Substitutions in a Nanobody Against Octanoyltransferase

The target is octanoyltransferase from Pseudomonas putida: MSACLGFRELGLQPYEPVLEAMRRFTEQRSPDSQDEIWLVEHPAVFTQGQAGKAEHLLVPGDIPVVQTDRGGQVTYHGPGQLVAYLLLDVRRLGFGVRELVSRIELALIDLLASYAVQASAKPDAPGVYVDGAKIASLGLRIRNGRSFHGLALNVDMDLAPFRRINPCGYAGLAMTQLRDLAGPIELDEVRTRLRGQLVKHLDYAEQTTLTGGID

The binder starts as this nanobody, numbered sequentially along its chain: EVKLVESGGGLVQPGGSLRLSCAASGGTFGYYYVGWYRQTPGKQRDLVADIWGGDDTNYGDSVKGRFTISRDNTKNTVYLQMNSLKPEDTAVYYCAREPDGPGGKRGKIDLYWGQGTQVTVSS

Predicted complex (target, then binder):
């Protein structure tokens, strides 16, 4: 049970209902609950973290802005970005926070290496980078030893909305994506590889696909 | 090897306040898991409060609303502000930080511990 990681493949979902569902899951789970990762895409949306400042929302235009309880600053989600919400009992896993973040970064780095993309993490800035451009963002919260929120990997998306914000509060931070580095990419294959890498680096014995809704 | 040194304990009357500090040397607190634990004689160490990253704080039920954990990375120090102290808060208080990772197998975190500081709440 705790050695088997459950995945939900949700497709394209509105941001706010998924946010509310992961809060409920995190509040209601018990010590016997299976750990879950939700794989999702969102329609175009800017999200503000708890450290977010309005000055980093430069020209949002018609894209909605949602205030969240995620750590960090403003970011962008849109179709073709693979989002993984990591709903883990971190106390049961026996990882500290830095170890958890490092393992997620390694999973992403190894995923990208499987596409012949050389990526790295930065010591002071959670996330994954290729030649200085950010390809994956990490923003976790932990409440009572239980994680929620997670990661966003840029696969085959419109990157232009990132120019309407200062991502992570840094003006001029370059963003990149897997399609631009590795050519044509199937999102389904990226999801499969991401699942395998997360199972490996988070040291789960098994994985399964969970069916049913998140409500 | 990181070393943790607690300070700020002492004798205080019920209803009083103390501020505990935990200084790190040979390492940093950064984004590491950090916790304050307490132990009375003959009992296991109990979690009092912890930080699971920047501002992700958690508290034991008996101290919610009275204690506040905080971290100042510029001073490489973690604090426990203890208000409205009660006799049942009497214990040795320990600071703990997760080890440098990755730690290998899943399971129990093998925490780095300080030597502890005594807090006594007595009328």
């Amino acid at each position: 049970m705790s050695a088997c990681l459950g995945f939900r493949e949700l497709g394209l979902q509105p941001y706010e209902p998924v946010l509310e569902a992961m809060r409920r899951f995190t509040e209601q789970r018990s010590p016997d609950s299976q750990d879950e990762i939700w794989l999702v895409e969102h329609p175009a949306v800017f999200t503000q973290g708890q450290a977010g400042k309005a000055e980093h929302l430069l020209v949002p235009g018609d894209i909605p802005v949602v205030q969240t309880d995620r750590g960090g600053q403003v970011t962008y989600h849109g179709p073709g970005q693979l989002v993984a919400y990591l709903l883990l009992d971190v106390r049961r896993l026996g990882f500290g926070v830095r170890e958890l973040v490092s393992r997620i970064e390694l999973a992403l780095i190894d995923l990208l290496a499987s596409y012949a993309v050389q990526a790295s993490a930065k010591p002071d800035a959670p996330g994954v980078y290729v030649d200085g451009a950010k390809i994956a963002s990490l923003g976790l919260r932990i409440r009572n030893g239980r994680s929620f929120h997670g990661l966003a990997l840029n696969v085959d998306m419109d990157l232009a909305p990132f120019r309407r914000i200062n991502p992570c509060g840094y003006a001029g931070l370059a963003m990149t994506q897997l399609r631009d580095l590795a050519g044509p990419i199937e999102l389904d294959e990226v999801r499969t590889r991401l699942r395998g890498q997360l199972v490996k680096h988070l040291d789960y014995a098994e994985q399964t696909t969970l069916t049913g809704g998140i409500d | 090897e990181v070393k943790l040194v607690e300070s700020g304990g002492g004798l205080v009357q019920p209803g009083g306040s103390l501020r505990l500090s935990c200084a790190a040397s040979g390492g940093t607190f950064g984004y590491y898991y950090v916790g304050w634990y307490r132990q009375t004689p003959g009992k296991q160490r109990d979690l009092v409060a912890d930080i699971w990253g920047g501002d992700d704080t958690n508290y034991g039920d008996s101290v919610k609303g009275r204690f506040t954990i905080s971290r100042d990375n510029t001073k490489n120090t973690v604090y426990l502000q203890m208000n409205s102290l009660k006799p049942e808060d009497t214990a040795v208080y320990y600071c703990a930080r997760e080890p440098d990772g990755p730690g290998g197998k899943r399971g129990k975190i093998d925490l780095y511990w300080g030597q502890g500081t005594q807090v006594t709440v007595s009328s």

All structures and binding effects here are predictions from assessing computer-built interfaces, not measurements.

Round 1 puts methionine in place of the binder's Gly53, a CDR2 residue that only grazes target Val97. By the model, the variant is less likely to bind, so the starting design remains the template, the best design so far. Methionine lies against target Val97, Val101 and Leu140, but the salt bridge from binder Asp50 to target Arg91 disappears, a loss that may outweigh the added hydrophobic contact.

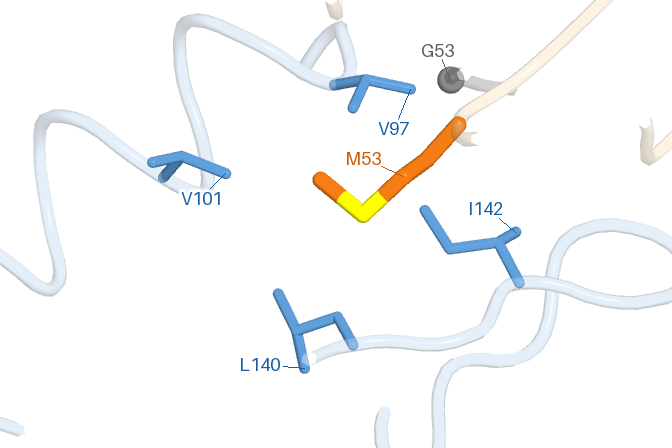
Methionine (orange) in place of Gly53 (gray), with target Val97, Val101, Leu140 and Ile142 (blue). Throughout, dashed lines are the polar contacts of just the one model drawn; the text goes by what most predictions agree on, which may be fewer bonds.

Round 2 tries arginine in place of Glu98 in CDR3. The glutamate hydrogen-bonds to the backbone of target Val97 and Arg98, though it sits near the like charge of target Glu99. Binding becomes far less likely by the model, and the template stands. No reliable pose emerges. Backbone NH groups need a hydrogen-bond acceptor, so a long, positive donor probably cannot do the carboxylate's job.

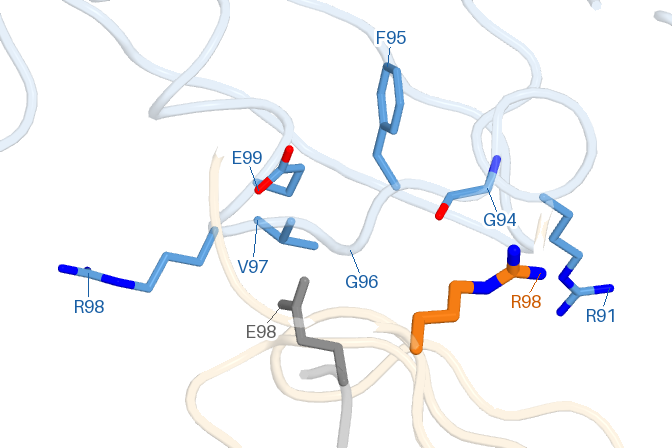
Arginine in place of binder Glu98, with target Arg91 and Gly94 through Glu99.

In round 3, arginine goes in place of Ile109, a CDR3 residue resting against target Gly94 and Phe95. The model finds binding about as likely as before, and the template is kept. Arginine retains both contacts and hydrogen-bonds to the Phe95 backbone, while binder Arg106 loses a bond to the backbone of target Asp203. Gain and loss may cancel.

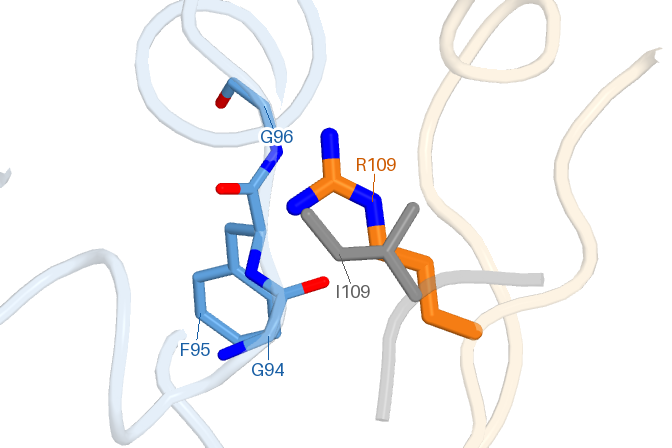
Arginine in place of Ile109, beside target Gly94, Phe95 and Gly96.

Round 4 combines valine in place of Arg106 with tyrosine in place of Ile109. Both CDR3 residues touch target Phe95, and the arginine also reaches target Ser2, Leu93, Asp203 and Tyr204. The pair is less likely to bind, by the model, and is dropped. Neither new residue holds a steady contact, and binder Gly107 loses its backbone bond to target Leu93. This end of the loop seems to loosen, though either substitution could be responsible.

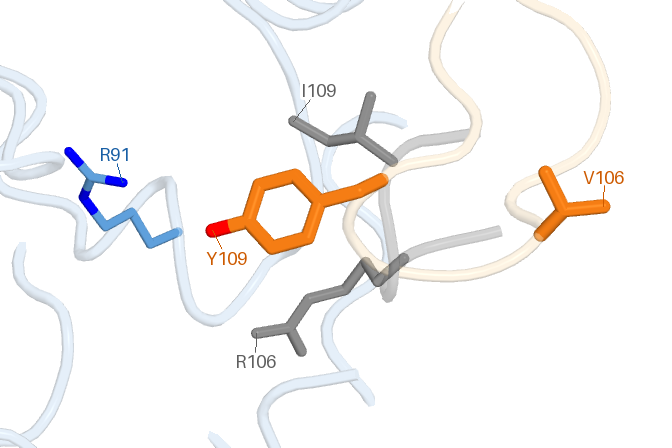
Valine in place of Arg106 and tyrosine in place of Ile109, with target Arg91 and the old binder overlaid on the new pose.

Round 5 puts arginine in place of Gly104, whose backbone in CDR3 hydrogen-bonds to target Arg103. The modelled likelihood of binding hardly moves, so the template keeps glycine. The same bond persists and nothing is added, suggesting that the side chain finds no partner in this version of the loop.

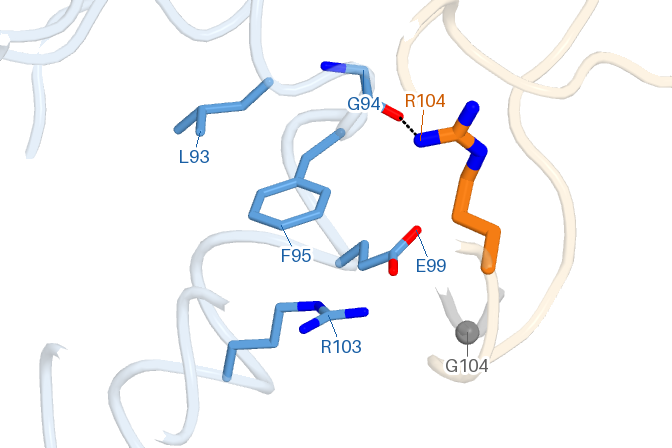
Arginine in place of Gly104, with target Phe95, Glu99 and Arg103.

Round 6 introduces glutamate in place of Asp100, a CDR3 residue with no consistent target contact. By the model, this design is more likely to bind, and it becomes the template. Glutamate only brushes target Arg98 and Ser102, but binder Tyr31 now packs against and hydrogen-bonds to that arginine. Binder Pro102 meets target Leu106, and binder Glu98 no longer lies close to the charge of target Glu99. The extra methylene may help indirectly, by letting the loops settle differently.

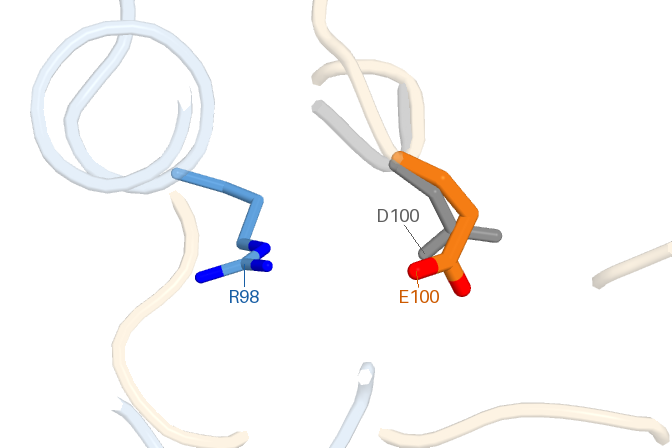
Glutamate in place of Asp100, with target Arg98 and the old binder overlaid on the new pose.

Round 7 pairs valine in place of Trp52 with serine in place of Glu100. The CDR2 tryptophan covers target Val90, Arg91, Val97 and Ile142, whereas the glutamate makes only glancing contacts. The variant is far less likely to bind, by the model, and is discarded. It cannot be placed with confidence. Valine is plausibly too small for this mostly hydrophobic patch, but the serine may contribute.

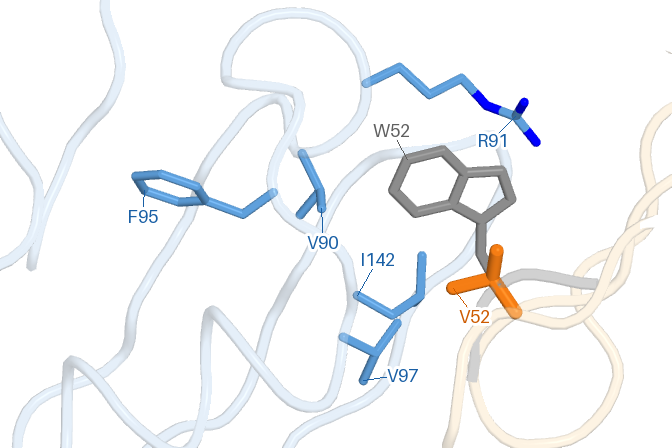
Valine in place of Trp52, overlaid on the earlier pose beside target Val90, Val97 and Ile142.

Round 8 brings proline in place of Gly101 and arginine in place of Gly104, both in CDR3. The first glycine skims target Glu99 and Ser102, and the second bonds through its backbone to target Glu99 and Arg103. The model makes binding more likely, and both substitutions enter the template. Proline fits against target Arg98, Glu99 and Ser102, while arginine keeps only the Arg103 bond. Since arginine alone was neutral on the starting design, proline's packing and stiffness are the likelier cause, though this round does not separate them.

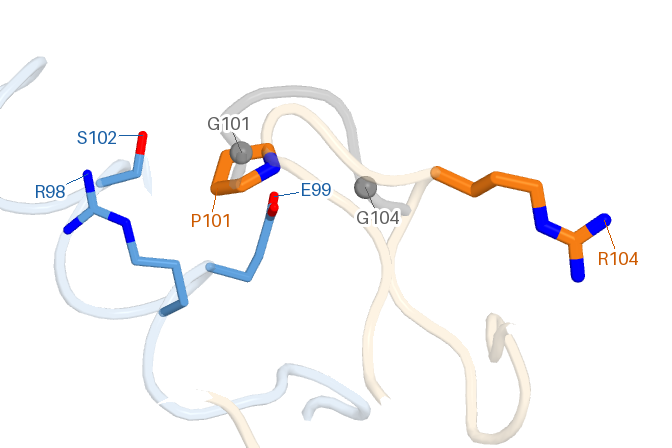
Proline in place of Gly101 and arginine in place of Gly104, with target Arg98, Glu99 and Ser102.

Round 9 tests tyrosine in place of binder Glu98, which now hydrogen-bonds to the backbone of target Val97, Arg98 and Glu99. By the model, binding is far less likely, and glutamate stays. There is no dependable pose to inspect, but a bulky ring with one hydroxyl probably cannot gather several backbone bonds as a carboxylate does.

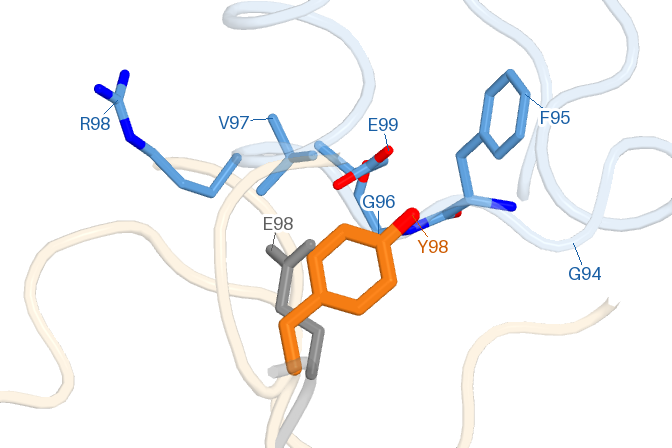
Tyrosine in place of binder Glu98, overlaid on the earlier pose beside target Gly94 through Glu99.

Round 10 puts serine in place of Pro102, a CDR3 residue in light contact with target Glu99. The result is more likely to bind, by the model, and is the new template. Serine hydrogen-bonds to that glutamate through both backbone and side chain, which proline, lacking an NH and a hydroxyl, cannot do. Binder Arg104 also gains contact with target Leu106 and a salt bridge to target Asp110. The benefit probably combines direct bonding with a repositioned loop.

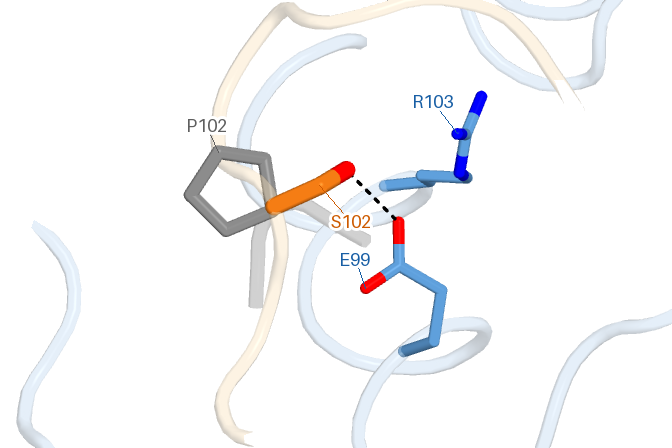
Serine in place of binder Pro102, with target Glu99 and Arg103.

Round 11 has glutamate in place of Tyr32 in CDR1 and tyrosine in place of Gly107 in CDR3. Tyr32 leans on target Arg98, and the glycine's backbone bonds to target Arg103 and Asp203. The model rates the pair far less likely to bind, leaving the template unchanged. Glutamate still touches target Arg98, but the new tyrosine has no stable contact, and binder Lys105 loses its backbone bond to target Arg103. Bulk may distort CDR3, although losing the CDR1 ring could also matter.

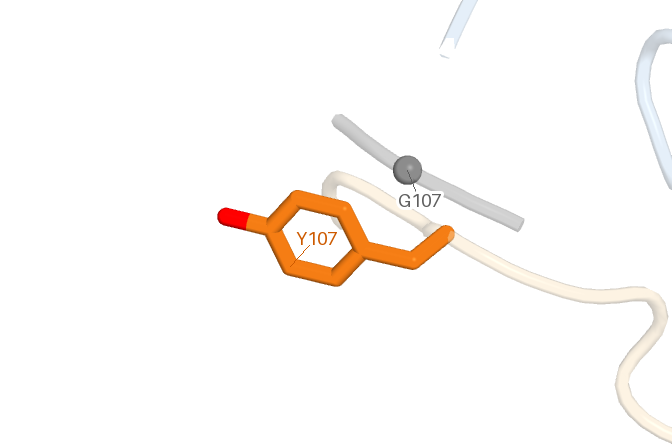
Tyrosine in place of Gly107, with the old binder overlaid on the new pose.

In round 12, lysine stands in place of Arg104, which touches target Leu106 and pairs with target Asp110. Binding is less likely by the model, so arginine is retained. Lysine makes only a backbone bond to target Arg103, and binder Ser102 loses its side-chain bond to target Glu99. Positive charge alone appears insufficient; arginine's reach and broad guanidinium group may suit this spot better.

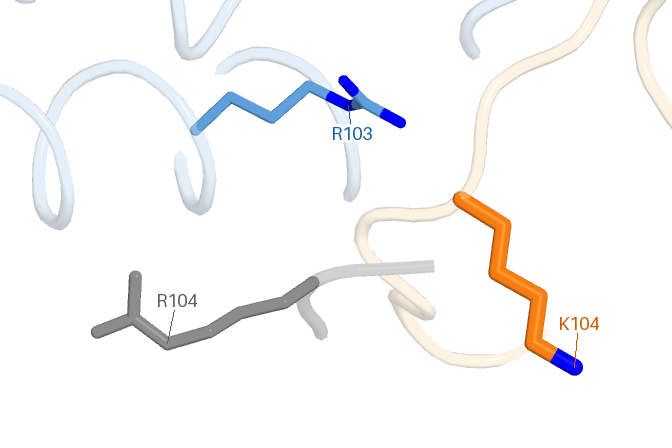
Lysine in place of Arg104, with target Arg103 and the old binder overlaid on the new pose.

Round 13 joins glycine in place of Asp56 with arginine in place of Glu98. The CDR2 aspartate forms a salt bridge with target Arg141 and bonds to the backbone of target Ile142; the glutamate bonds along the target backbone from Gly96 to Glu99. This variant is far less likely to bind, by the model, and is set aside. Its pose is uncertain. The arginine had a similar effect alone in round 2, so the cost of the glycine is unknown.

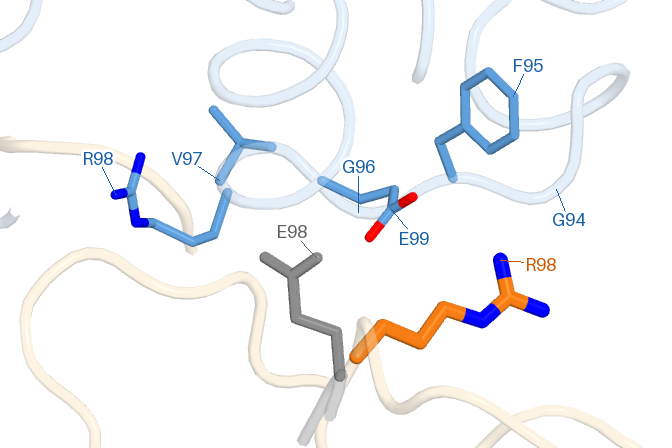
Arginine in place of binder Glu98, overlaid on the earlier pose beside target Gly94 through Glu99.

Round 14 puts glycine in place of Pro101, whose ring rests on target Arg98 and Ser102. The model judges binding far less likely, and proline stays. Glycine merely grazes target Glu99, the pose shifts, and binder Trp52 loses touch with target Val97. This single substitution shows that proline matters in the present template, probably by both packing against the target and bracing CDR3.

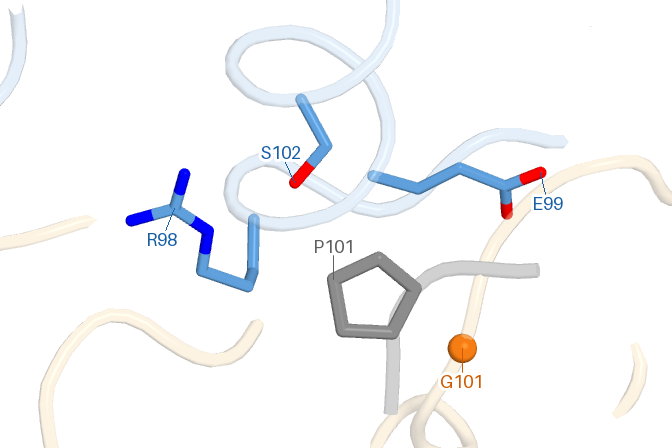
Glycine in place of Pro101, with target Arg98, Glu99 and Ser102.

Round 15 tries tryptophan in place of Tyr33, a CDR1 residue lying against target Gly96. By the model, the design is less likely to bind, and it is not kept. Tryptophan preserves that contact, but binder Lys105 and Gly107 lose their backbone bonds to target Arg103, and binder Lys108 leaves target Gly94. The larger ring may nudge CDR3 out of position.

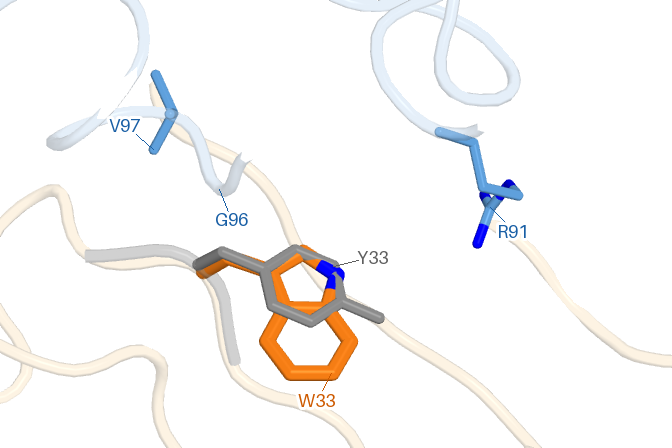
Tryptophan in place of Tyr33, with target Arg91, Gly96 and Val97.

Round 16 uses glycine in place of Tyr32 and proline in place of Arg104. The tyrosine contacts target Arg98, and the arginine target Leu106 and Asp110. Binding is far less likely, by the model, and the template holds. No trustworthy pose is found. Two contacting side chains are gone and proline may bend the loop unfavorably, but these effects cannot be separated.

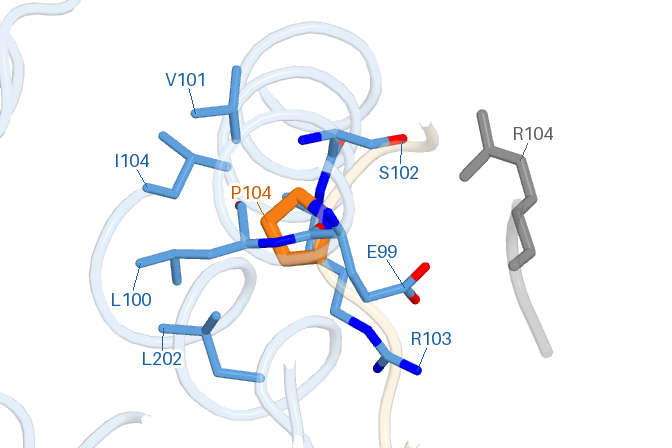
Proline in place of binder Arg104, overlaid on the earlier pose beside target Glu99 through Ile104.

Round 17 sets aspartate in place of Glu98 and asparagine in place of Gly107. The glutamate engages the target backbone from Gly96 to Glu99, and the glycine bonds to target Arg103 and Asp203. The model finds this combination far less likely to bind, so neither is adopted. Its placement is unresolved. Aspartate may be too short to reach the backbone, or the loop may need glycine's flexibility.

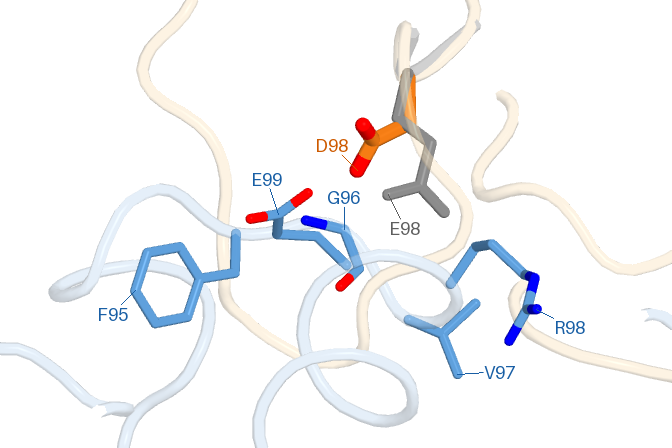
Aspartate in place of binder Glu98, overlaid on the earlier pose beside target Phe95 through Glu99.

Round 18 alters CDR2 with methionine in place of Trp52 and threonine in place of Asp55. The tryptophan spans target Val90, Gly96, Val97, Ile142 and Gly145, while the aspartate scarcely reaches target Gln50. By the model, the variant is far less likely to bind, and the template stays. Methionine covers part of the same patch, threonine has no lasting contact, and binder Asp56 loses its salt bridge to target Arg141. A flexible chain may be a poor substitute for the broad indole ring, though the threonine could share the blame.

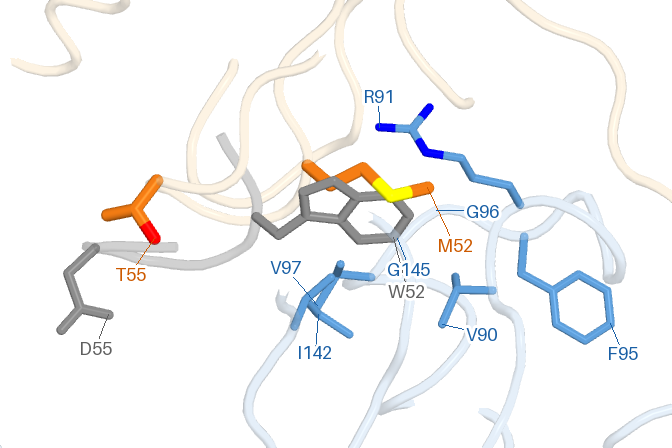
Methionine in place of Trp52 and threonine in place of Asp55, with target Val90, Arg91, Val97 and Ile142.

The best design overall is the template from round 10, carrying Glu100, Pro101, Ser102 and Arg104 in CDR3. By the model, it is far more likely to bind than the starting nanobody, and its interface is predicted with confidence.

Its sequence is: EVKLVESGGGLVQPGGSLRLSCAASGGTFGYYYVGWYRQTPGKQRDLVADIWGGDDTNYGDSVKGRFTISRDNTKNTVYLQMNSLKPEDTAVYYCAREPEPSGRKRGKIDLYWGQGTQVTVSS

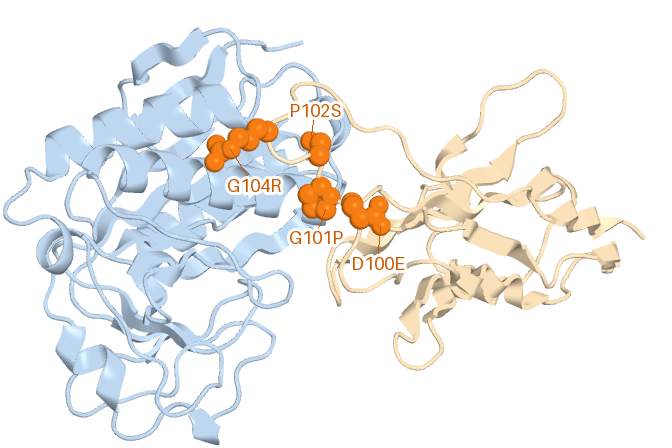
The whole final complex, with the target pale blue, the binder pale orange and the side chains that differ from the start as orange spheres.

Against this target, the predictions favor a binder whose CDR3 follows the helix running from target Val97 to Asp110. Binder position 98 calls for glutamate, whose carboxylate bonds to the backbone at the start of that helix. Further along the binder, they favor glutamate over aspartate at 100, a rigid proline at 101, a small hydrogen-bonding serine at 102 facing target Glu99 and, with that loop in place, arginine at 104 facing target Asp110. In CDR2, the favored design lays Trp52 over target Val90, Val97 and Ile142, flanked by binder Asp50 and Asp56, which pair with target Arg91 and Arg141. The CDR1 tyrosines cover target Gly96 and Arg98.

The predictions argue against arginine or tyrosine at binder position 98, glycine at 101, lysine at 104, and the added bulk of tryptophan at 33 or methionine at 53. They also favor keeping binder Tyr32, Trp52, Asp56, Arg106 and Gly107, with less certainty, because each was replaced only alongside another substitution.